# Side-chain substitutions in a nanobody against a Sulfobacillus truncated hemoglobin

The site on this group 1 truncated hemoglobin from Sulfobacillus poses a mixed chemical problem. Its largely helical surface places methionine, isoleucine and leucine side chains among small polar groups and charges of both signs. A binder has to cover the nonpolar part without leaving nearby polar groups buried and unpaired.

Target sequence: MSYESTPTLYEKYGAAIDRVVSLFYQKVLDDKDLQPFFLGVNMDRQKKHMSAFITYALGGPNNYNGKNMEAAHRKLKITDHHFDAVSKHLSDSLEQFSVEDSDRMIILSTIERLREAIVGV

Starting nanobody: QVQLQESGGGLVQAGGSLRLSCAASGSTSNILVMGWYRQAPGKLRELVAAISDVGLITYADSVKGRFTISRDNAKNTVYLQMNSLKAEDTAVYYCNAYARINGKLLQYWGQGTQVTVSS

Predicted starting complex, target first:
């Protein structure tokens, strides 16, 4: 029996995170169903929050605070459809930057755990 | 800490089937993704299939339609059903897991199990 812990995926993909996040929000803001949730929102701050989330998901330096997630989404009436669309846009953005399938699964699974805190609150 | 134990490898005729199992023990509640990689002599280790704790699944193109990954969360065990085996599937198959433990993302490997497909 043996095991091996490995360094973070952040070392592999960290340089690309800001560009992935920029493409992600381009896709989100072009999506008619998601666009209204971002009216009046400071997009520079949103990009920083998403970059911090992806950094956390990849095992990098962590200043992400997940406890604010339900409060931040309270009364937005986010549906499973909206959540699925966001997840798809992120997956597509990661794929465009050649993030490997199994590595994308780490990020997408981390997002999927947020569904219960976001949808229908 | 997570420990991974593979089983189910062996010798099989081309066209046959095998089922691999990988049981995880230790700090298993924090496992995010489990999967299988394989390495043939002289080749790079490659992903075969992976499954997440929330049911996301991916397969290498070379095994789609022939292999099926599944997970039993109660047993912390992942399975790889390998059908229509070909000589090209001969390799050592390694179980792999990513776990988040104390805020850190850690990757674990089993010792590997040999799969040999003969003509």
């Amino acid at each position: 029996m043996s095991y091996e812990s490995t360094p973070t995926l952040y070392e592999k993909y960290g340089a690309a995170i800001d560009r992935v996040v920029s493409l992600f929000y381009q896709k989100v803001l072009d999506d008619k169903d998601l666009q209204p949730f971002f009216l009046g929102v400071n997009m520079d701050r949103q990009k920083k929050h998403m970059s911090a989330f992806i950094t956390y998901a990849l095992g990098g330096p962590n200043n992400y605070n997940g406890k604010n997630m339900e409060a931040a989404h309270r009364k937005l009436k986010i549906t499973d459809h909206h959540f699925d669309a966001v997840s798809k846009h992120l997956s597509d953005s990661l794929e465009q930057f050649s993030v490997e399938d199994s590595d994308r699964m780490i990020i997408l699974s981390t997002i999927e755990r947020l569904r219960e805190a976001i949808v229908g609150v | 800490q997570v420990q991974l134990q593979e089983s189910g490898g062996g010798l099989v005729q081309a066209g046959g089937s095998l089922r691999l199992s990988c049981a995880a023990s230790g700090s298993t509640s924090n496992i995010l993704v489990m999967g299988w990689y394989r390495q043939a002599p002289g080749k790079l280790r490659e992903l075969v299939a992976a499954i997440s704790d929330v049911g996301l699944i991916t397969y290498a193109d070379s095994v789609k339609g022939r292999f099926t990954i599944s997970r039993d969360n109660a047993k912390n065990t992942v399975y790889l059903q390998m059908n229509s085996l070909k000589a090209e599937d001969t390799a050592v198959y390694y179980c792999n897991a990513y776990a988040r433990i104390n805020g850190k993302l850690l990757q674990y490997w089993g010792q590997g199990t040999q799969v040999t497909v003969s003509s």

Numbering is sequential along each chain and follows no antibody scheme. All structures and binding outcomes here come from computational prediction, not from measurement. Each variant is compared with its parent, the best design up to that point, and all substitutions are in the nanobody.

## T58P

T58, in CDR2, hydrogen-bonds to target D101 and rests against both it and target M105. The proline variant comes out behind in the prediction. It has no reliable docking arrangement, so any cost from removing the hydroxyl or constraining the backbone remains conjecture.

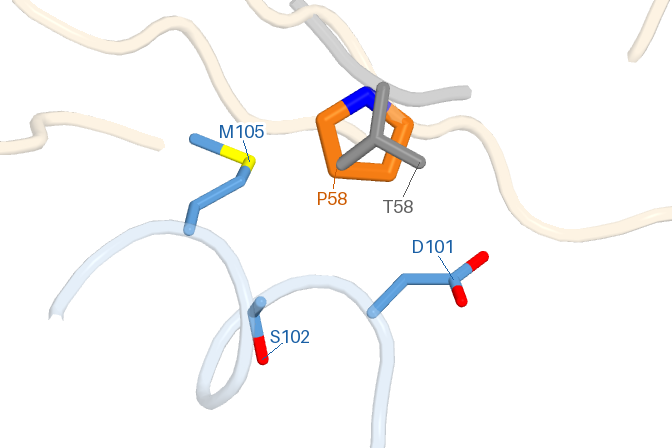
T58P beside target D101, S102 and M105, with the old side chain gray, the new one orange and target residues blue. Here and below, any dashes link polar atoms that lie close in one sampled model; only those that persist from model to model count as bonds in the text.

## L32W and G103Y

L32, in CDR1, lies against target R113, while G103, in CDR3, has no consistent partner. The prediction puts this pair behind the parent. No dependable complex emerges, and neither substitution can be singled out.

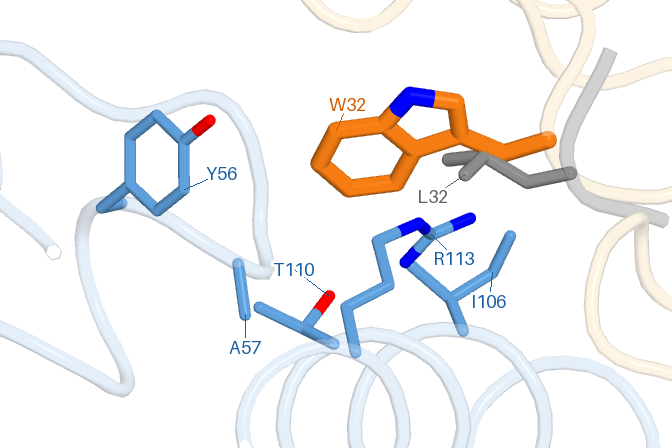
L32W with target Y56, A57, I106, T110 and R113.

## L32W and V54K

The same tryptophan replaces L32 at target R113, and lysine replaces V54, a CDR2 residue touching target S109 and E112. This variant falls far behind in the prediction, with its placement unresolved. Lysine could pair with target E112 or be repelled by target R113, but neither effect can be established.

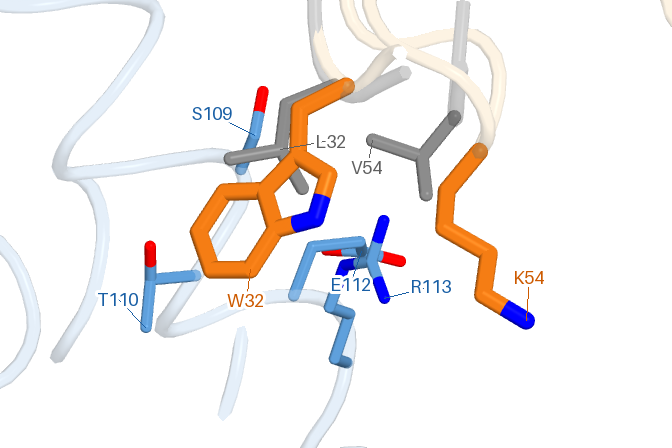
L32W and V54K with target S109, T110, E112 and R113.

## L32V and R100F

Valine shortens the L32 side chain that meets target R113. Phenylalanine replaces R100 in CDR3, which lies against target Y56 and A57 and hydrogen-bonds to their backbone and to the tyrosine itself. The variant comes out behind, without a well-defined predicted complex. Phenylalanine cannot supply arginine's hydrogen bonds, a plausible cost, though the valine may also contribute.

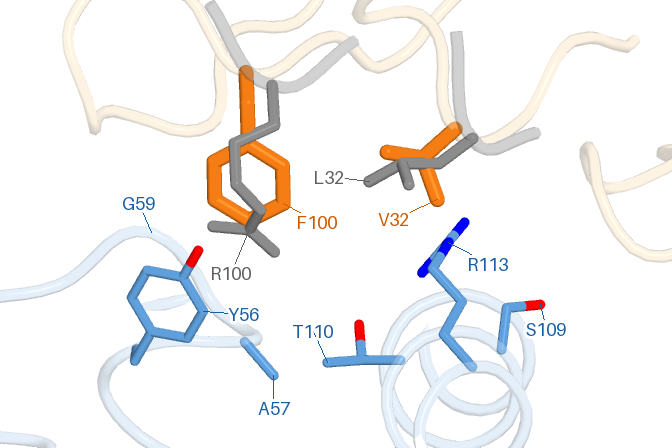
R100F and L32V with target Y56, A57, G59, S109, T110 and R113.

## V33L and G103Y

V33, in CDR1, sits on target M105 and I106, and G103 has no lasting contact. Together the substitutions come out ahead in the prediction, and both pass into the new parent.

L33 keeps the valine's partners and also reaches target S102, while Y103 stays clear of the interface. Binder A50 leaves target M105, and binder T58 leaves target D101. A longer aliphatic side chain may cover the nonpolar patch better, but its effect is not separated from the tyrosine's.

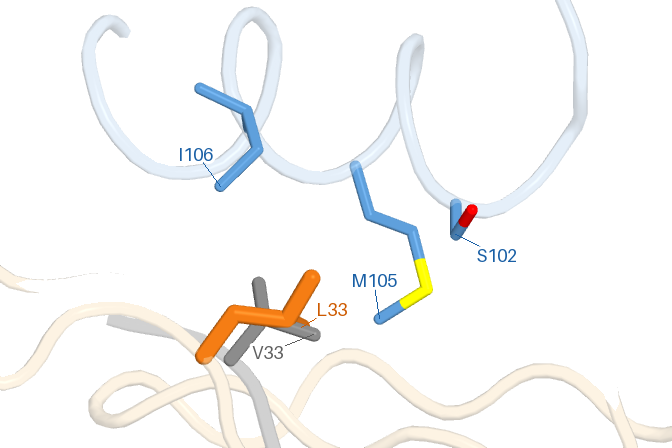
V33L with target S102, M105 and I106.

## L33E and T58Y

In the new parent, L33 touches target S102, M105 and I106, and T58 touches only target M105. The prediction places this variant behind.

E33 remains on target M105 and I106 but loses S102. Y58 trades target M105 for contact and a hydrogen bond with target D101, and binder L56 picks up the methionine. A carboxylate against nonpolar side chains probably costs more than the new bond returns, although the substitutions are not tested separately.

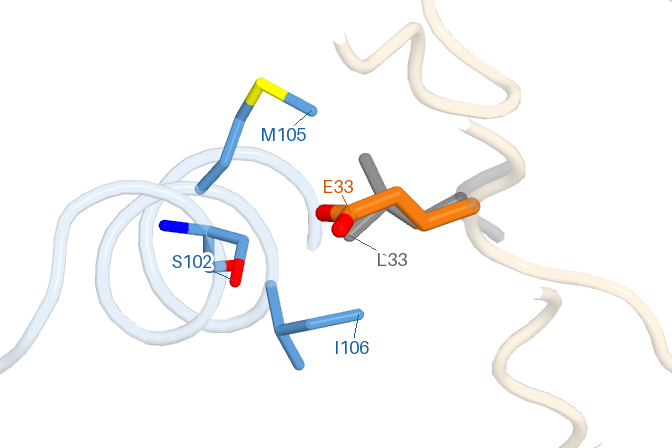
L33E with target S102, M105 and I106.

## L56Y and T58R

L56, in CDR2, rests on target L108, and T58 on target M105. This combination also comes out behind in the prediction.

Binder Y56 keeps target L108 and hydrogen-bonds to target E112, and binder A50 returns to target M105. R58 retains the methionine contact and forms a salt bridge with target D101, but lies close to target R104. Repulsion between the arginines, along with the cost of stripping water from polar groups, may offset the new bonds.

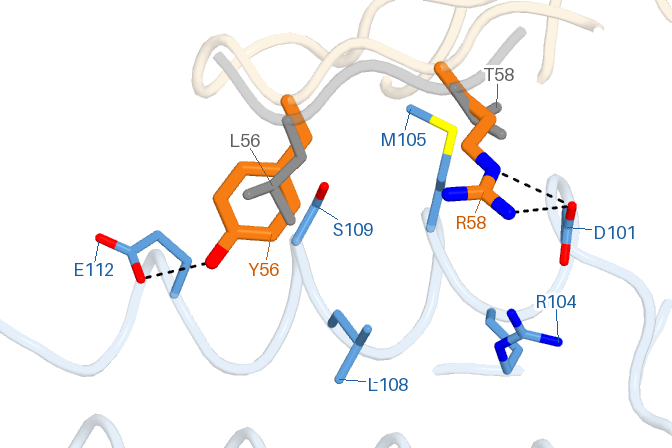
L56Y and T58R with target D101, R104, M105, L108, S109 and E112.

## L56W

Here the only substitution is tryptophan for L56, the leucine on target L108. It comes out ahead in the prediction and is carried forward.

W56 spans target M105 and L108, and its broad ring probably covers this nonpolar surface more fully. The backbones of binder S29 and I31 gain hydrogen bonds to target R113, and binder L32 reaches target S109. In exchange, binder Y37 loses its hydrogen bond to target S102, and binder S52 and V54 lose their interactions with target S109.

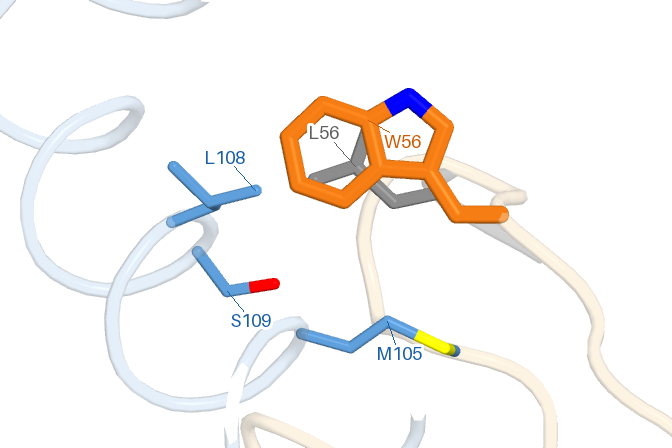
L56W with target M105, L108 and S109.

## L32W and L33V

L32 now touches target S109 and R113, beside L33 on target S102, M105 and I106. Enlarging the first and shrinking the second leaves the variant far behind in the prediction. Its binding geometry is too uncertain to show which change is responsible.

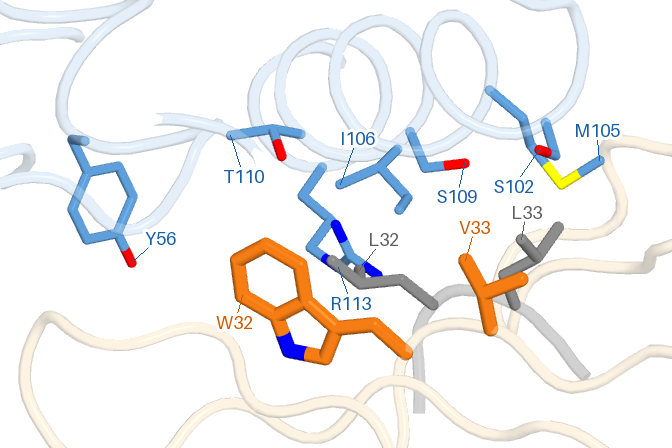
L32W and L33V with target Y56, S102, M105, I106, S109, T110 and R113.

## W56L and R100K

W56 covers target M105 and L108. R100 lies on target Y56 and A57, hydrogen-bonding to their backbone and to target T110. The predicted outcome is far behind the parent.

L56 still touches both of the tryptophan's partners, but the surrounding contacts that changed with L56W revert. K100 only grazes target Y56. Lysine keeps the charge but lacks arginine's flat array of hydrogen-bond donors, so both lost bonds and reduced nonpolar coverage may contribute.

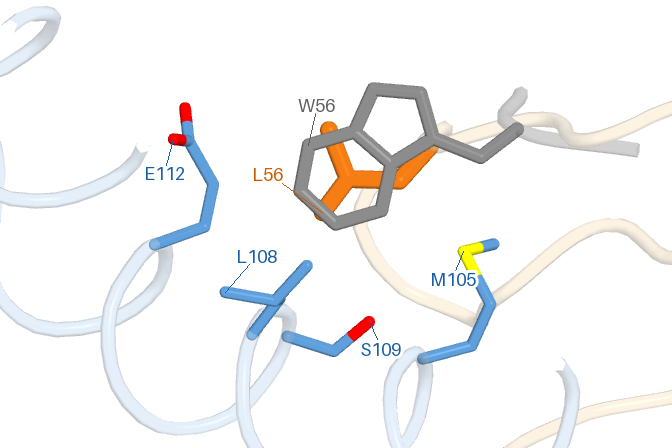
W56L with target M105, L108, S109 and E112.

## L32W

Tryptophan alone replaces L32, which touches target S109 and R113. The variant comes out far behind in the prediction.

W32 contacts target Y56, T110 and R113. The backbone hydrogen bonds from binder S29 and I31 to target R113 disappear, as does a bond from binder D53 to target S109, while binder S52 and V54 regain that serine. In this parent, accommodating the ring appears to disturb CDR1.

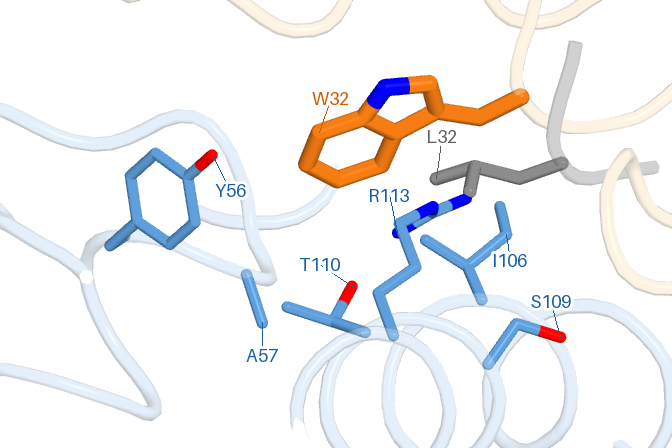
L32W with target Y56, A57, I106, S109, T110 and R113.

## L32W and T58P

The same replacement of L32, on target S109 and R113, is paired with proline at position 58. In this parent, T58 again hydrogen-bonds to target D101, and it touches target D101, S102 and M105. The pair comes out ahead in the prediction and defines the next parent.

The nanobody shifts on the target, leaving W32 on target R113 and P58 on target M105. Binder L33 gains target S109, and framework Y37 settles against target D101 and S102, although the bonds from binder S29, I31 and D53 are lost as with L32W alone. Because only the proline distinguishes this variant from the previous one, it may permit an orientation that accommodates the tryptophan. T58P alone trailed in the starting design, so its value seems to depend on context.

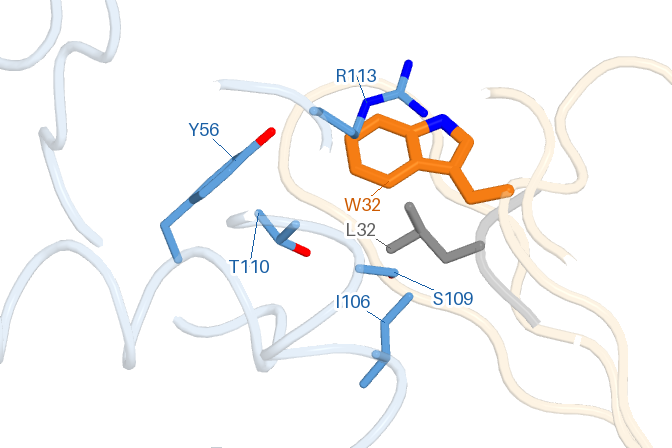
L32W with target Y56, I106, S109, T110 and R113.

## N102R

Binder N102, in CDR3, has no persistent contact with the target. Arginine comes out about level in the prediction and is not retained. It too finds no partner, which probably explains the lack of effect.

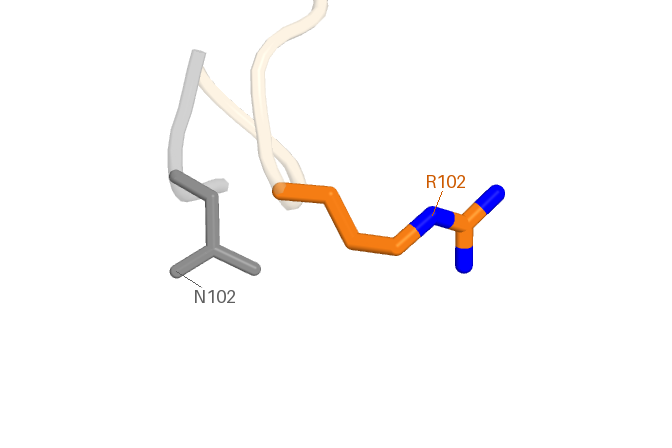
N102R, with no target residue near enough to be drawn.

## L33I and Y98F

L33 lies on target M105, I106 and S109. Y98, in CDR3, touches target L9, S102 and I106, and hydrogen-bonds to target D103 and the backbone of target S102 and D103. The prediction finds little difference, and the parent stays.

I33 keeps only target M105, while binder W32 gains target I106 and T110. F98 preserves the ring contacts without the hydrogen bonds. The hydroxyl may add little, or the extra W32 contacts may compensate.

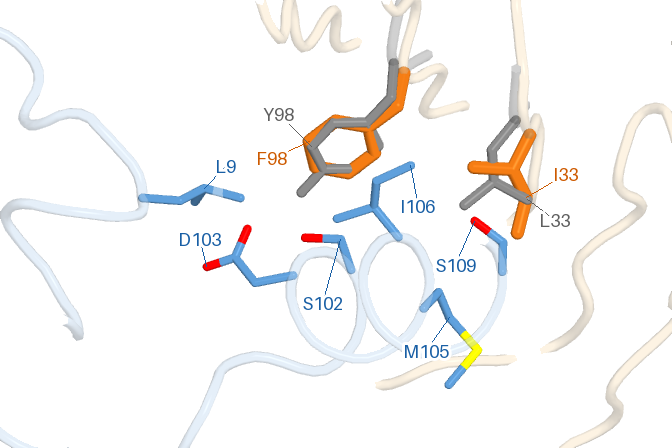
Y98F and L33I with target L9, S102, D103, M105, I106 and S109.

## W56L

W56 now extends across target M105, L108, S109 and E112. Restoring leucine puts the variant far behind in the prediction, with no trustworthy placement. This single substitution, like L56W earlier, suggests that the large ring is a main support of the interface.

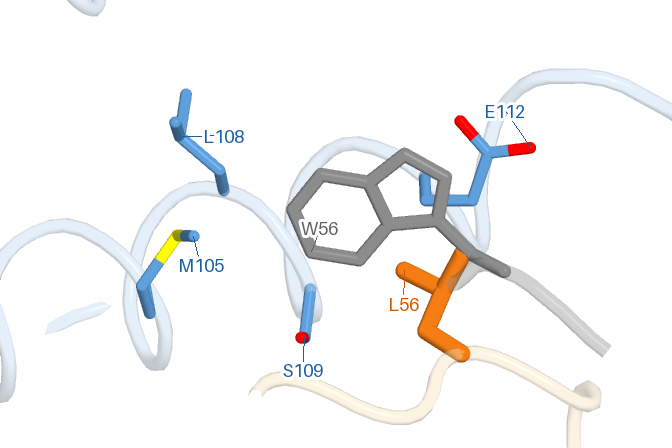
W56L with target M105, L108, S109 and E112.

## D53G and R100P

D53, in CDR2, forms a salt bridge with target R113. R100 touches target Y56 and hydrogen-bonds to the backbone of target Y56 and A57. The variant comes out far behind, and the predicted complex is poorly defined. Neither replacement can make those polar interactions, and both alter loop flexibility, so several causes are possible.

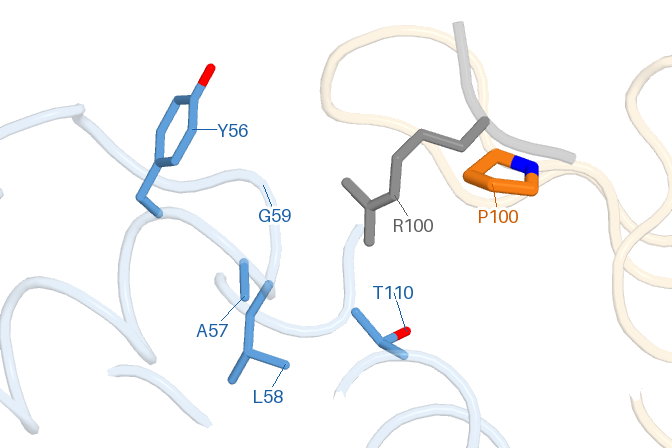
R100P with target Y56, A57, L58, G59 and T110.

## L33V and L105H

L33 covers target M105, I106 and S109, while binder L105, in CDR3, sits against target L9, L58 and I106. In the prediction, this variant trails the parent.

V33 keeps only target S109. H105 moves onto target A57 and G59 and hydrogen-bonds to the backbone of target Y56 and A57. Binder Q107 gains target I106, but binder Y98 loses target L9 and S102. Both substituted residues give up nonpolar partners, which the new bonds apparently do not make up for.

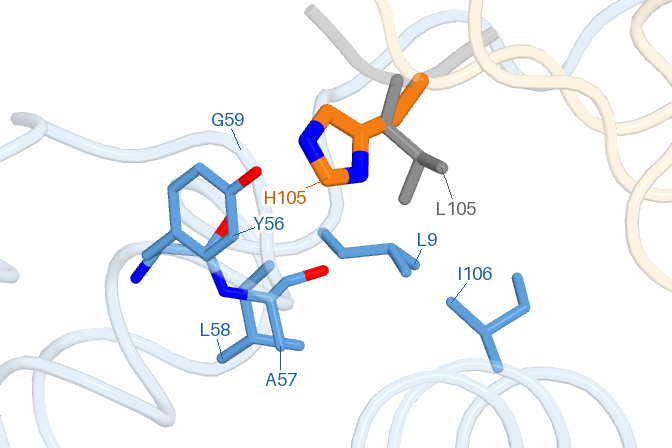
L105H with target L9, Y56, A57, L58, G59 and I106.

## The resulting design

The best design carries L32W, V33L, L56W, T58P and G103Y. It comes out far ahead of the starting nanobody in the prediction, and its interface is modelled with confidence.

Final sequence: QVQLQESGGGLVQAGGSLRLSCAASGSTSNIWLMGWYRQAPGKLRELVAAISDVGWIPYADSVKGRFTISRDNAKNTVYLQMNSLKAEDTAVYYCNAYARINYKLLQYWGQGTQVTVSS

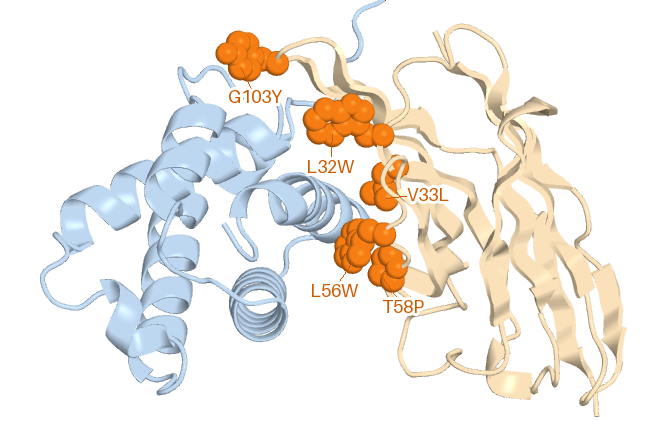
The whole final complex, with the target pale blue, the binder pale orange and side chains that differ from the start as orange spheres.

## What the predictions favor at this site

The predictions favor broad nonpolar coverage of target M105, I106 and L108. The clearest preference is for tryptophan at binder position 56. Position 33 appears to suit leucine, with isoleucine tolerated alongside Y98F. Binder Y98 and L105 cover the patch around target L9 and I106, and framework Y37 and L47 lie against target D101 and M105.

At the edges, the favored design keeps binder R100 bonded to the backbone of target Y56 and A57, and binder D53 paired with target R113, although neither is tested alone. W32 comes out ahead only together with P58, so the two are best treated as a unit. Binder positions 102 and 103 make no steady contact.

The predictions argue against shrinking W56 or introducing W32 on its own. Less directly, they disfavor replacing R100, placing charged or polar groups at binder positions 33 and 105, and bringing a positive charge near target R104. At this site, added hydrogen bonds or salt bridges do not by themselves improve predicted binding.